The starting design is a 71-residue minibinder with three helices, modelled against the bacterial lipoprotein LPP20. Every structure and outcome below is a computational prediction; none comes from an assay.

Target sequence: MKKLLVVLCTVILLYGCASSPEKGTVSKDGEIDREWVEQGITNNFIFARGMGAADQKLENKTQKMATSRNSAIVNAQYNMLSVIKGVNLEGGITVEKAIETDSVLATSINAAIKGAQVVRSEWTADDGCVIILRLSKKALKEMGLKVVGEK

Starting binder: QFDEIMRELQEAMAQSSDPAELIEGLRSLIRRLEEIMEAIRRRRGRRGSLVEIIEAEILINGLQEMIEELQ

Binder helices 1 and 3 lie along the target helix bearing Thr67, Ser71 and Tyr78. Helix 3 also reaches the target's Ile99, Ala106 and Asn110, while the turn between helices 1 and 2 meets the target loop around Asp55. Each candidate makes substitutions in the binder and is compared with the baseline, the best design so far.

## Candidate 1

Met6 to Thr is paired with Met66 to Thr. In helix 1, Met6 rests against the target's Val74, Asn75 and Tyr78; in helix 3, Met66 covers target Asn70 and Ser71. The candidate underperforms in silico and is dropped. Thr6 only grazes the target, and Thr66 meets target Thr67 instead. Short, branched threonine probably cannot fill the space methionine did.

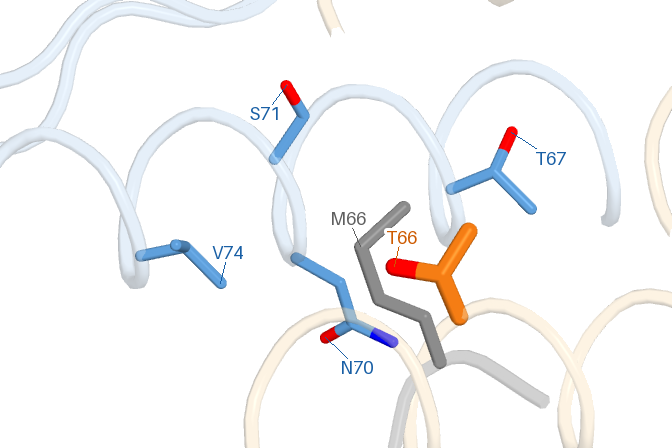
Met66 to Thr near target Thr67, Asn70 and Ser71, with the old side chain gray, the new one orange and target residues blue. The close-ups each come from a single predicted structure, whose polar contacts are dashed; the description keeps to bonds found in a majority of the models.

## Candidate 2

Asp18 to Gly changes a loop residue with no lasting contact, and Leu50 to Lys changes a helix 3 residue lying against target Ile99 and Ser103. Predicted affinity increases, and both enter the baseline. Gly18 brushes target Asp55 and Leu58, while Lys50 lies along target Ile99 and Glu100. Removing an acid near Asp55 and adding a base near Glu100 could each improve the charge match.

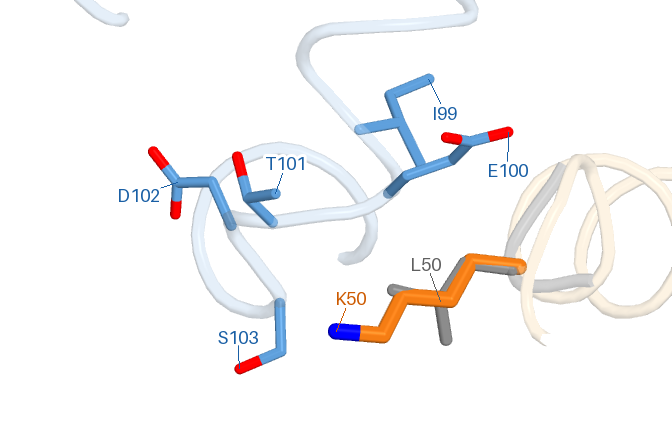
Leu50 to Lys beside target Ile99, Glu100 and Ser103.

## Candidate 3

Leu9 to Asp alters a helix 1 residue that skims target Ser71 and Val74. Glu57 to Tyr, in helix 3, replaces a hydrogen-bond partner of target Asn110. The pair is expected to hurt greatly and is discarded. No reliable binding arrangement emerges, so the cost of placing a charge beside valine remains a guess.

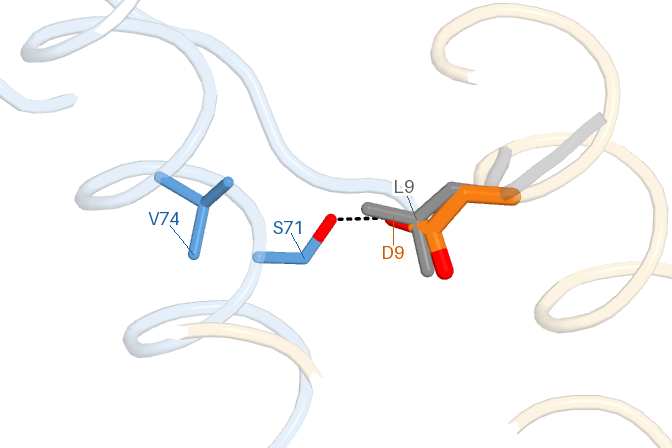
Leu9 to Asp with target Ser71 and Val74.

## Candidate 4

Here Leu9 to Tyr comes with Arg47 to Pro, in the loop before helix 3. Leu9 only skims target Ser71 and Val74, as Arg47 does target Glu100. The candidate outperforms by a wide margin in silico and becomes the baseline. Tyr9 settles onto Ser71 and Val74, its ring plausibly filling space that leucine left open, although binder Gln10 loses some hydrogen bonds. Pro47 remains peripheral but may contribute by stiffening the loop.

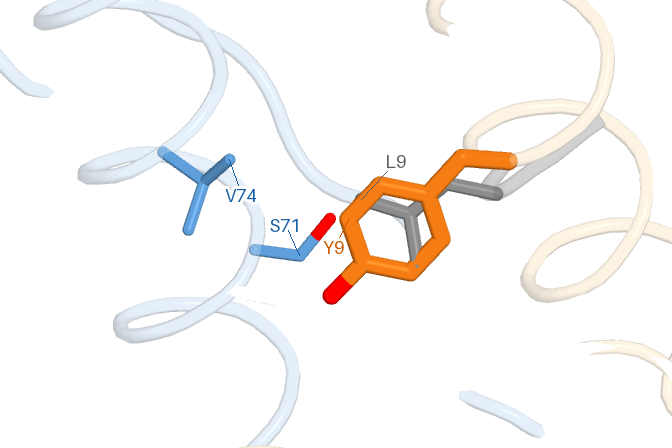
Leu9 to Tyr beside target Ser71 and Val74.

## Candidate 5

Arg41 to Lys changes a helix 2 residue away from the interface, and Asn61 to Asp a helix 3 residue just within reach of target Lys114. The pair is predicted to be harmless, with no clear gain, and the baseline stands. Asp61 forms a salt bridge with Lys114, but such pairs may barely repay the cost of shedding water.

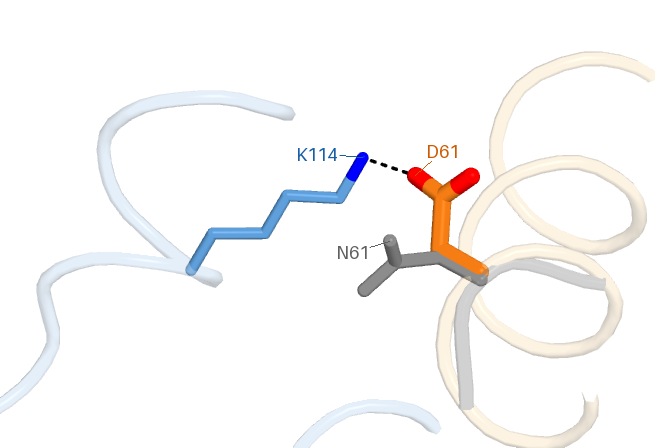
Asn61 to Asp beside target Lys114.

## Candidate 6

The substitutions are Tyr9 to Gln, Gln10 to Asn and, in helix 3, Glu69 to Asp. Tyr9 covers target Ser71 and Val74, Gln10 hydrogen-bonds to target Asn75 and the Met51 backbone, and Glu69 touches target Thr67. Predicted affinity decreases sharply, and all are rejected. The binder shifts, with positions 9 and 10 disengaging. Asp69 bonds to target Asn70, apparently too little to offset the loosening of helix 1.

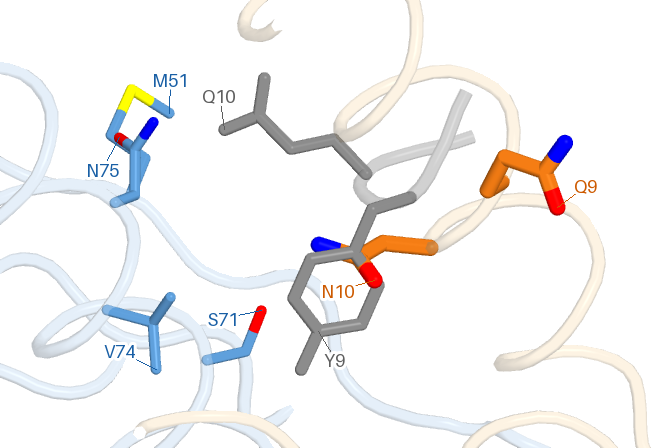
Gln10 to Asn and Tyr9 to Gln with target Met51, Ser71, Val74 and Asn75.

## Candidate 7

Ser17 to Asp joins Met66 to Ser. The loop backbone at Ser17 bonds to target Asp55, and Met66 spans target Thr67, Asn70 and Ser71. This combination is predicted to be harmful and is set aside. Asp17 loses the backbone bond, perhaps repelled by Asp55. Ser66 hydrogen-bonds to Asn70 but gives up methionine's packing.

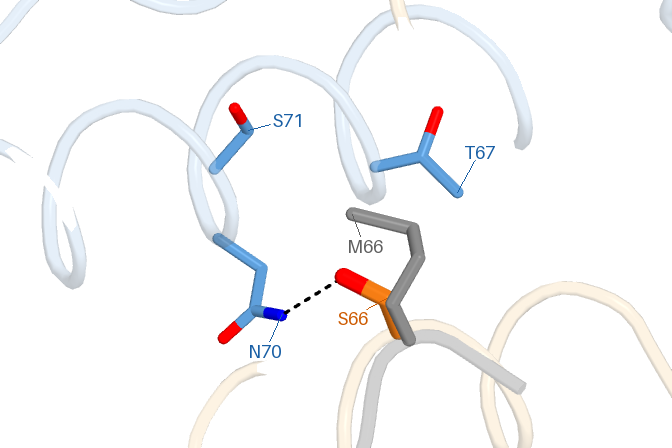
Met66 to Ser near target Thr67, Asn70 and Ser71.

## Candidate 8

This candidate combines Asp3 to Val in helix 1 with Val51 to Phe and Ile54 to Thr in helix 3. Asp3 hydrogen-bonds to target Tyr78, Val51 meets target Glu96 and Ile99, and Ile54 nestles among target Leu81, Ala106 and Asn110. It underperforms badly in silico and is dropped. The complex cannot be modelled with confidence; crowding at 51 and polarity at 54 are possible causes.

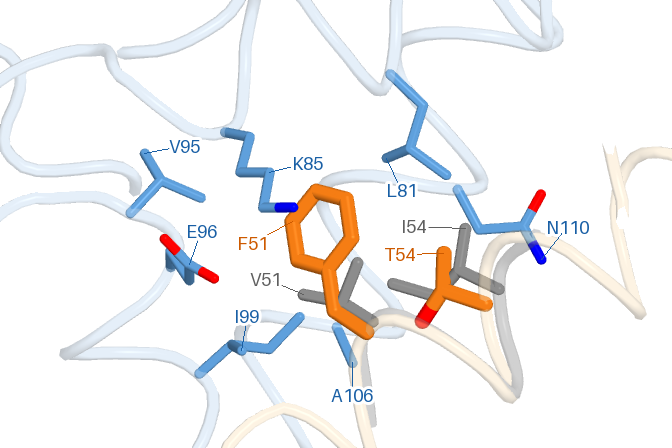
Val51 to Phe and Ile54 to Thr with target Leu81, Glu96, Ile99, Ala106 and Asn110.

## Candidate 9

Pro19 to His and Leu22 to His both fall early in helix 2, where Pro19 leans on target Leu58 and Leu22 grazes target Asp55. A large decrease in predicted affinity rules them out. Neither histidine holds a contact, and binder Met13 loses its packing on target Ala53 and Thr67. The original nonpolar residues may help shape this corner of the binder.

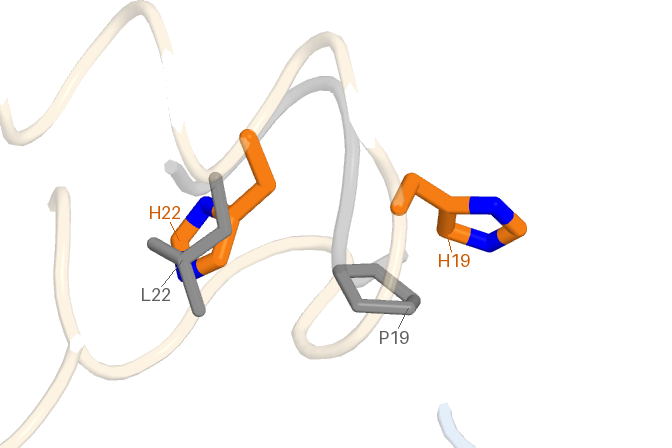
Pro19 to His and Leu22 to His, with the old binder laid onto the new pose and no target residue close enough to draw.

## Candidate 10

Phe2 to Asn, at the start of helix 1, accompanies Met66 to Asn and Glu69 to Leu. Phe2 rests on target Tyr78, Met66 on target Thr67, Asn70 and Ser71, and Glu69 on Thr67. Together they are expected to help, and all join the baseline. Asn2 adds a backbone bond to Tyr78. Asn66 bonds to the Thr67 backbone and to Asn70 while also packing against it, and Leu69 spreads over target Ala66, Thr67 and Asn70. An amide seems well matched to this polar patch, though the credit cannot be divided.

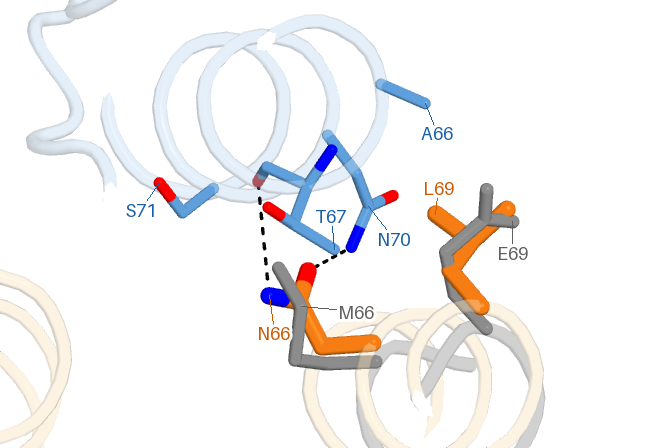
Glu69 to Leu and Met66 to Asn beside target Ala66, Thr67, Asn70 and Ser71.

## Candidate 11

Next come Leu22 to Ile, Ile58 to Val and Leu69 to Met. Leu22 now contacts target Asp55, Ile58 in mid-helix 3 presses on target Gln77 and Leu81, and Leu69 covers target Ala66, Thr67 and Asn70. Predicted affinity decreases, so the baseline stays. Ile22 and Met69 keep their partners, whereas Val58 makes only glancing contacts, making its shorter reach the likeliest cause.

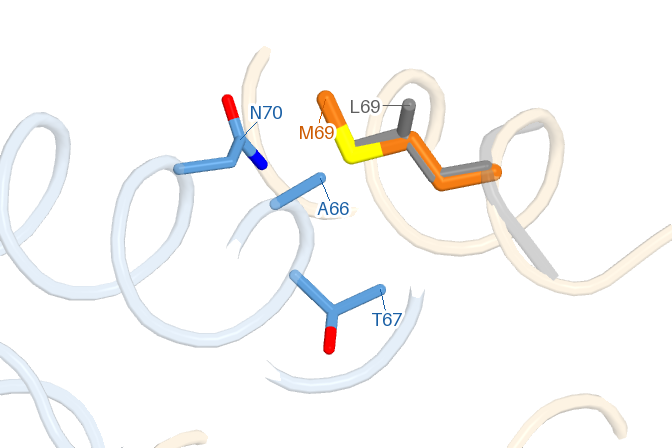
Leu69 to Met beside target Ala66, Thr67 and Asn70.

## Candidate 12

Asn2 to Phe restores the original residue against target Tyr78, and Asn66 to Leu replaces the amide bonded to target Thr67 and Asn70. The candidate underperforms heavily in silico and is discarded. Phe2 packs without the backbone bond, and Leu66 merely rests on Thr67. Leucine's side chain cannot hydrogen-bond, which probably matters on this polar surface.

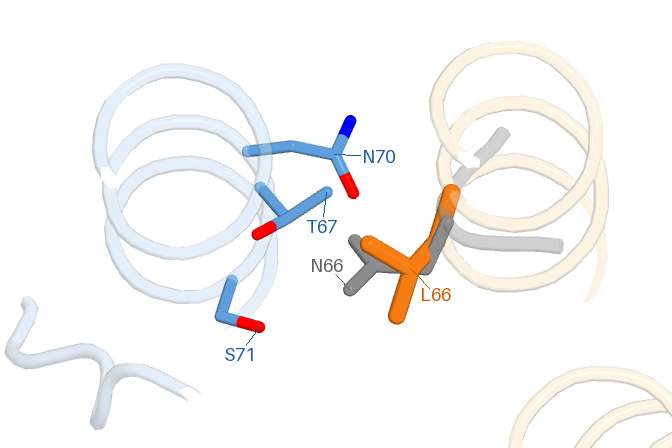
Asn66 to Leu near target Thr67, Asn70 and Ser71.

## Candidate 13

Ile54 to Val and Leu59 to Val shorten side chains in helix 3. Ile54 contacts target Leu81, Ala106 and Asn110, and Leu59 contacts target Tyr78. The pair is predicted to be very harmful and is not kept. Val59 still meets Tyr78, but Val54 no longer reaches Ala106, suggesting an underfilled pocket.

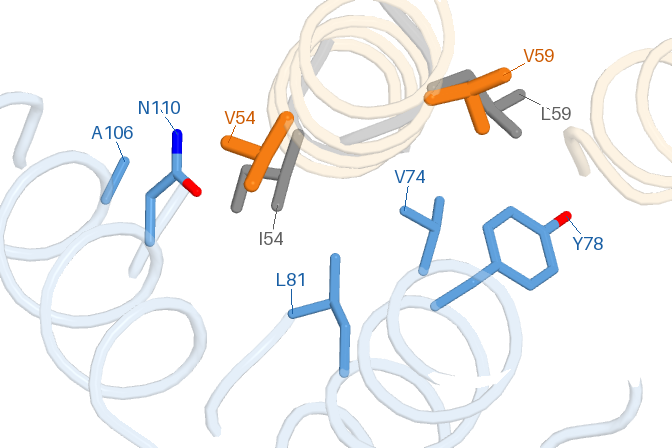
Ile54 to Val and Leu59 to Val with target Tyr78, Leu81, Ala106 and Asn110, the old binder laid onto the new pose.

## Candidate 14

Ile54 to Val, between target Leu81 and Ala106, returns with Tyr9 to Arg, which replaces the ring over target Ser71 and Val74. Predicted affinity decreases steeply, and neither is retained. Arg9 bonds to the Ser71 backbone but leaves Val74, and Val54 again misses Ala106. Lost nonpolar packing at either site could account for the result.

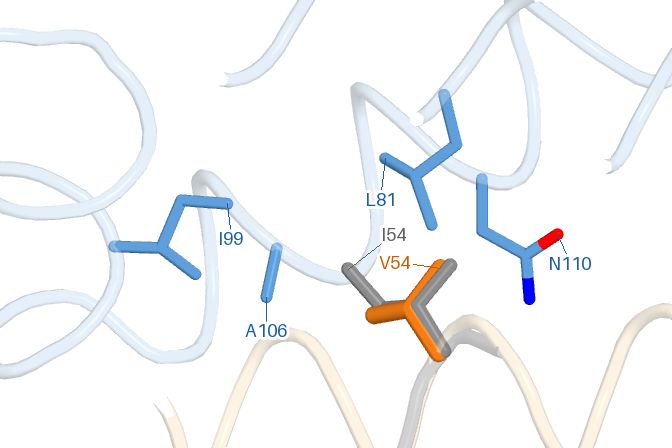
Ile54 to Val among target Leu81, Ile99, Ala106 and Asn110.

## Candidate 15

Ala14 to Tyr, late in helix 1, is combined with Ile58 to Trp and Asn66 to Leu. Ala14 grazes target Ala53, Ile58 sits against target Gln77 and Leu81, and Asn66 bonds to target Thr67 and Asn70. The set is expected to hurt severely and is rejected. No dependable pose is found. Tryptophan may be too bulky here, and Leu66 again removes the amide.

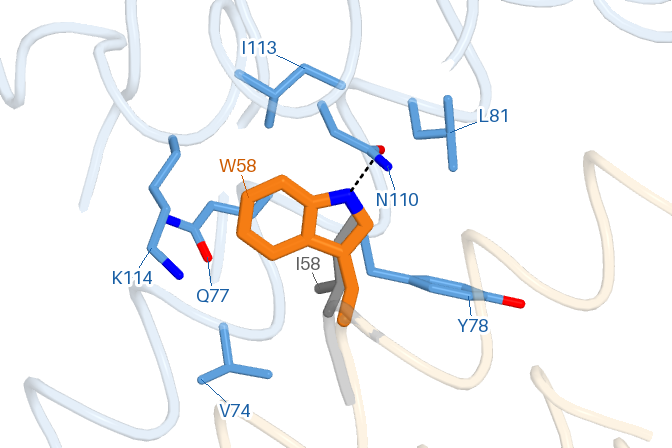
Ile58 to Trp with target Gln77, Tyr78, Leu81 and Ile113.

## Candidate 16

Ala14 to Phe and Pro47 to Gly alter residues in faint contact with target Ala53 and Glu100, respectively. The candidate underperforms in silico, leaving the baseline in place. Phe14 packs against Ala53, but binder residues 16 to 18 lose hydrogen bonds to the target loop. The ring may displace that loop, and Gly47, now out of contact, may add unwanted flexibility.

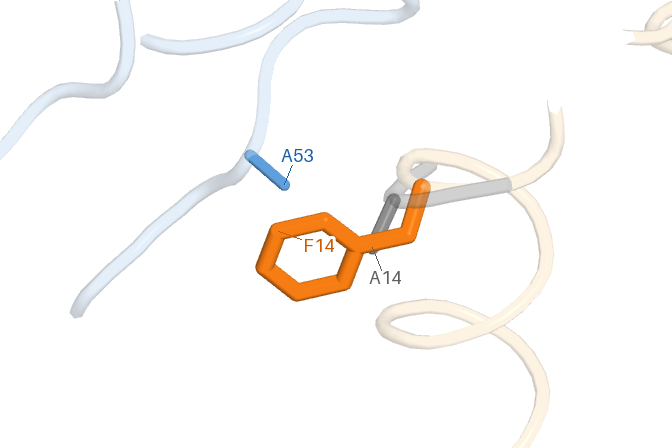
Ala14 to Phe beside target Ala53.

## Candidate 17

Asn2 to Leu and Asp3 to Ser replace neighbors that both hydrogen-bond to target Tyr78. Predicted affinity is essentially unchanged, and neither is carried forward. Leu2 only brushes the ring, and Ser3 keeps just its backbone bond. These side chains seem dispensable, which points toward position 66 as the main loss in candidate 12.

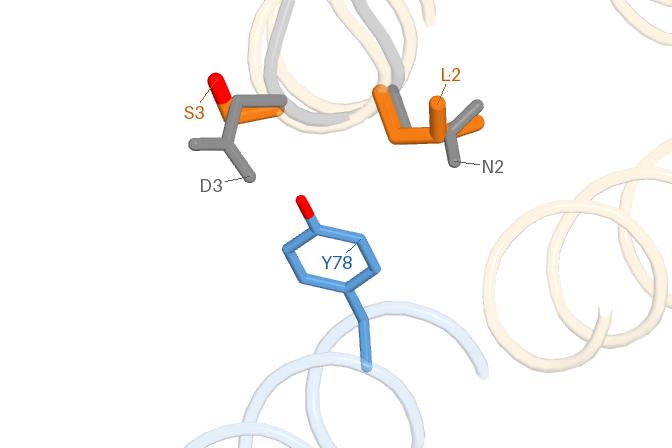
Asp3 to Ser and Asn2 to Leu beside target Tyr78.

## Candidate 18

Glu55 to Ala trims a helix 3 residue lying on target Tyr78 and Leu81, and Leu69 to Gln changes the one covering target Ala66, Thr67 and Asn70. Both together are predicted to be harmless but no better, so the baseline holds. Ala55 retains Tyr78, and Gln69 trades packing on Asn70 for a bond to the Ala66 backbone. Position 69 apparently need not be hydrophobic.

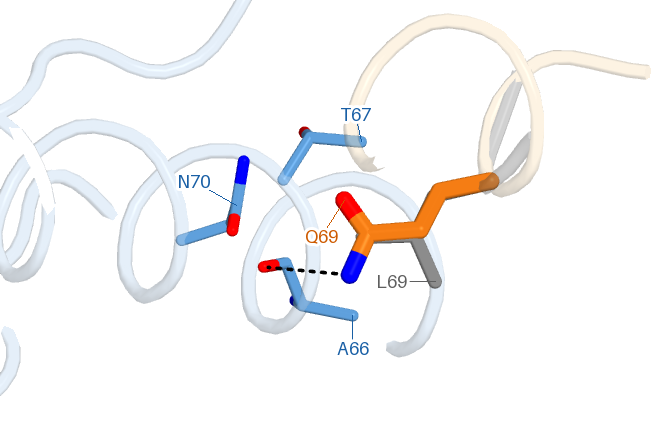
Leu69 to Gln beside target Ala66, Thr67 and Asn70.

## Candidate 19

Ser17 to Gly and Leu22 to Glu both concern target Asp55, which bonds to the Ser17 backbone and touches Leu22. Predicted affinity decreases markedly, and the pair is dropped. Gly17 loses that bond, while Glu22 brings a negative charge close to Asp55. Repulsion and a looser loop are both plausible causes.

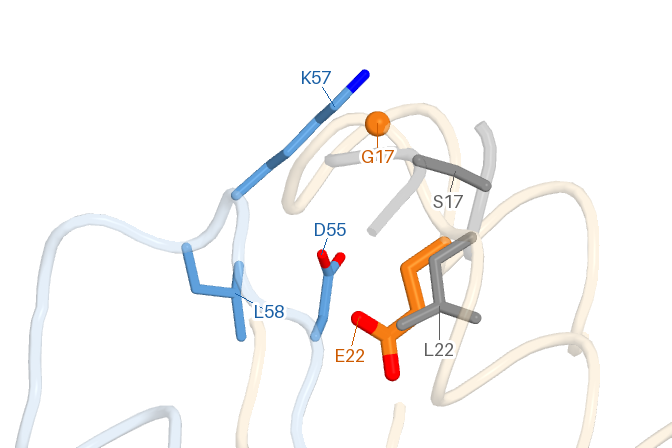
Leu22 to Glu and Ser17 to Gly near target Asp55, Lys57 and Leu58.

## The resulting design

Candidate 10 is the best overall, with a confidently modelled interface, and it far outperforms the start in silico. It carries Phe2 to Asn, Leu9 to Tyr, Asp18 to Gly, Arg47 to Pro, Leu50 to Lys, Met66 to Asn and Glu69 to Leu.

Final binder: QNDEIMREYQEAMAQSSGPAELIEGLRSLIRRLEEIMEAIRRRRGRPGSKVEIIEAEILINGLQENIELLQ

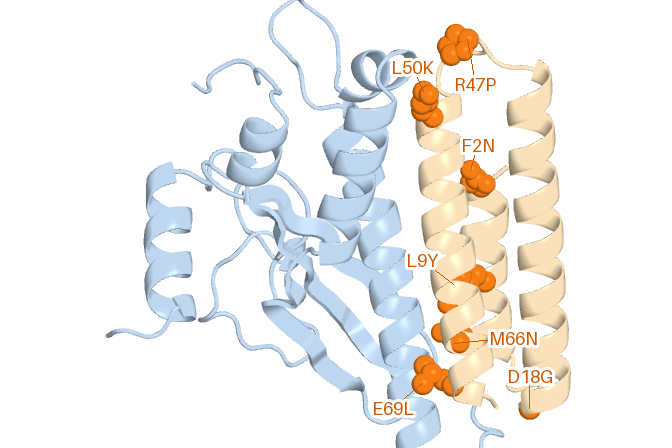
The whole final complex, with the target pale blue, the binder pale orange and side chains that differ from the start as orange spheres.

No substitution was tested alone, so preferences at single positions are inferences. The predictions favor close nonpolar packing at the center: binder Ile54 and Ile58 around target Leu81, Met6 and Leu59 on target Tyr78, and Tyr9 over target Ser71 and Val74. At the polar patches, they favor binder Asn66 bonding to target Thr67 and Asn70, and Gln10 reaching target Met51 and Asn75. Near target Asp55 they favor an intact Ser17, Gly18 and Pro19 turn with a nonpolar residue at 22, and near target Glu100, binder Pro47 and Lys50.

Binder positions 2, 3, 55, 61 and 69 appear more forgiving. The predictions argue against shortening the isoleucines, placing large rings at 14, 51 or 58, putting leucine at 66, or bringing acids toward target Asp55.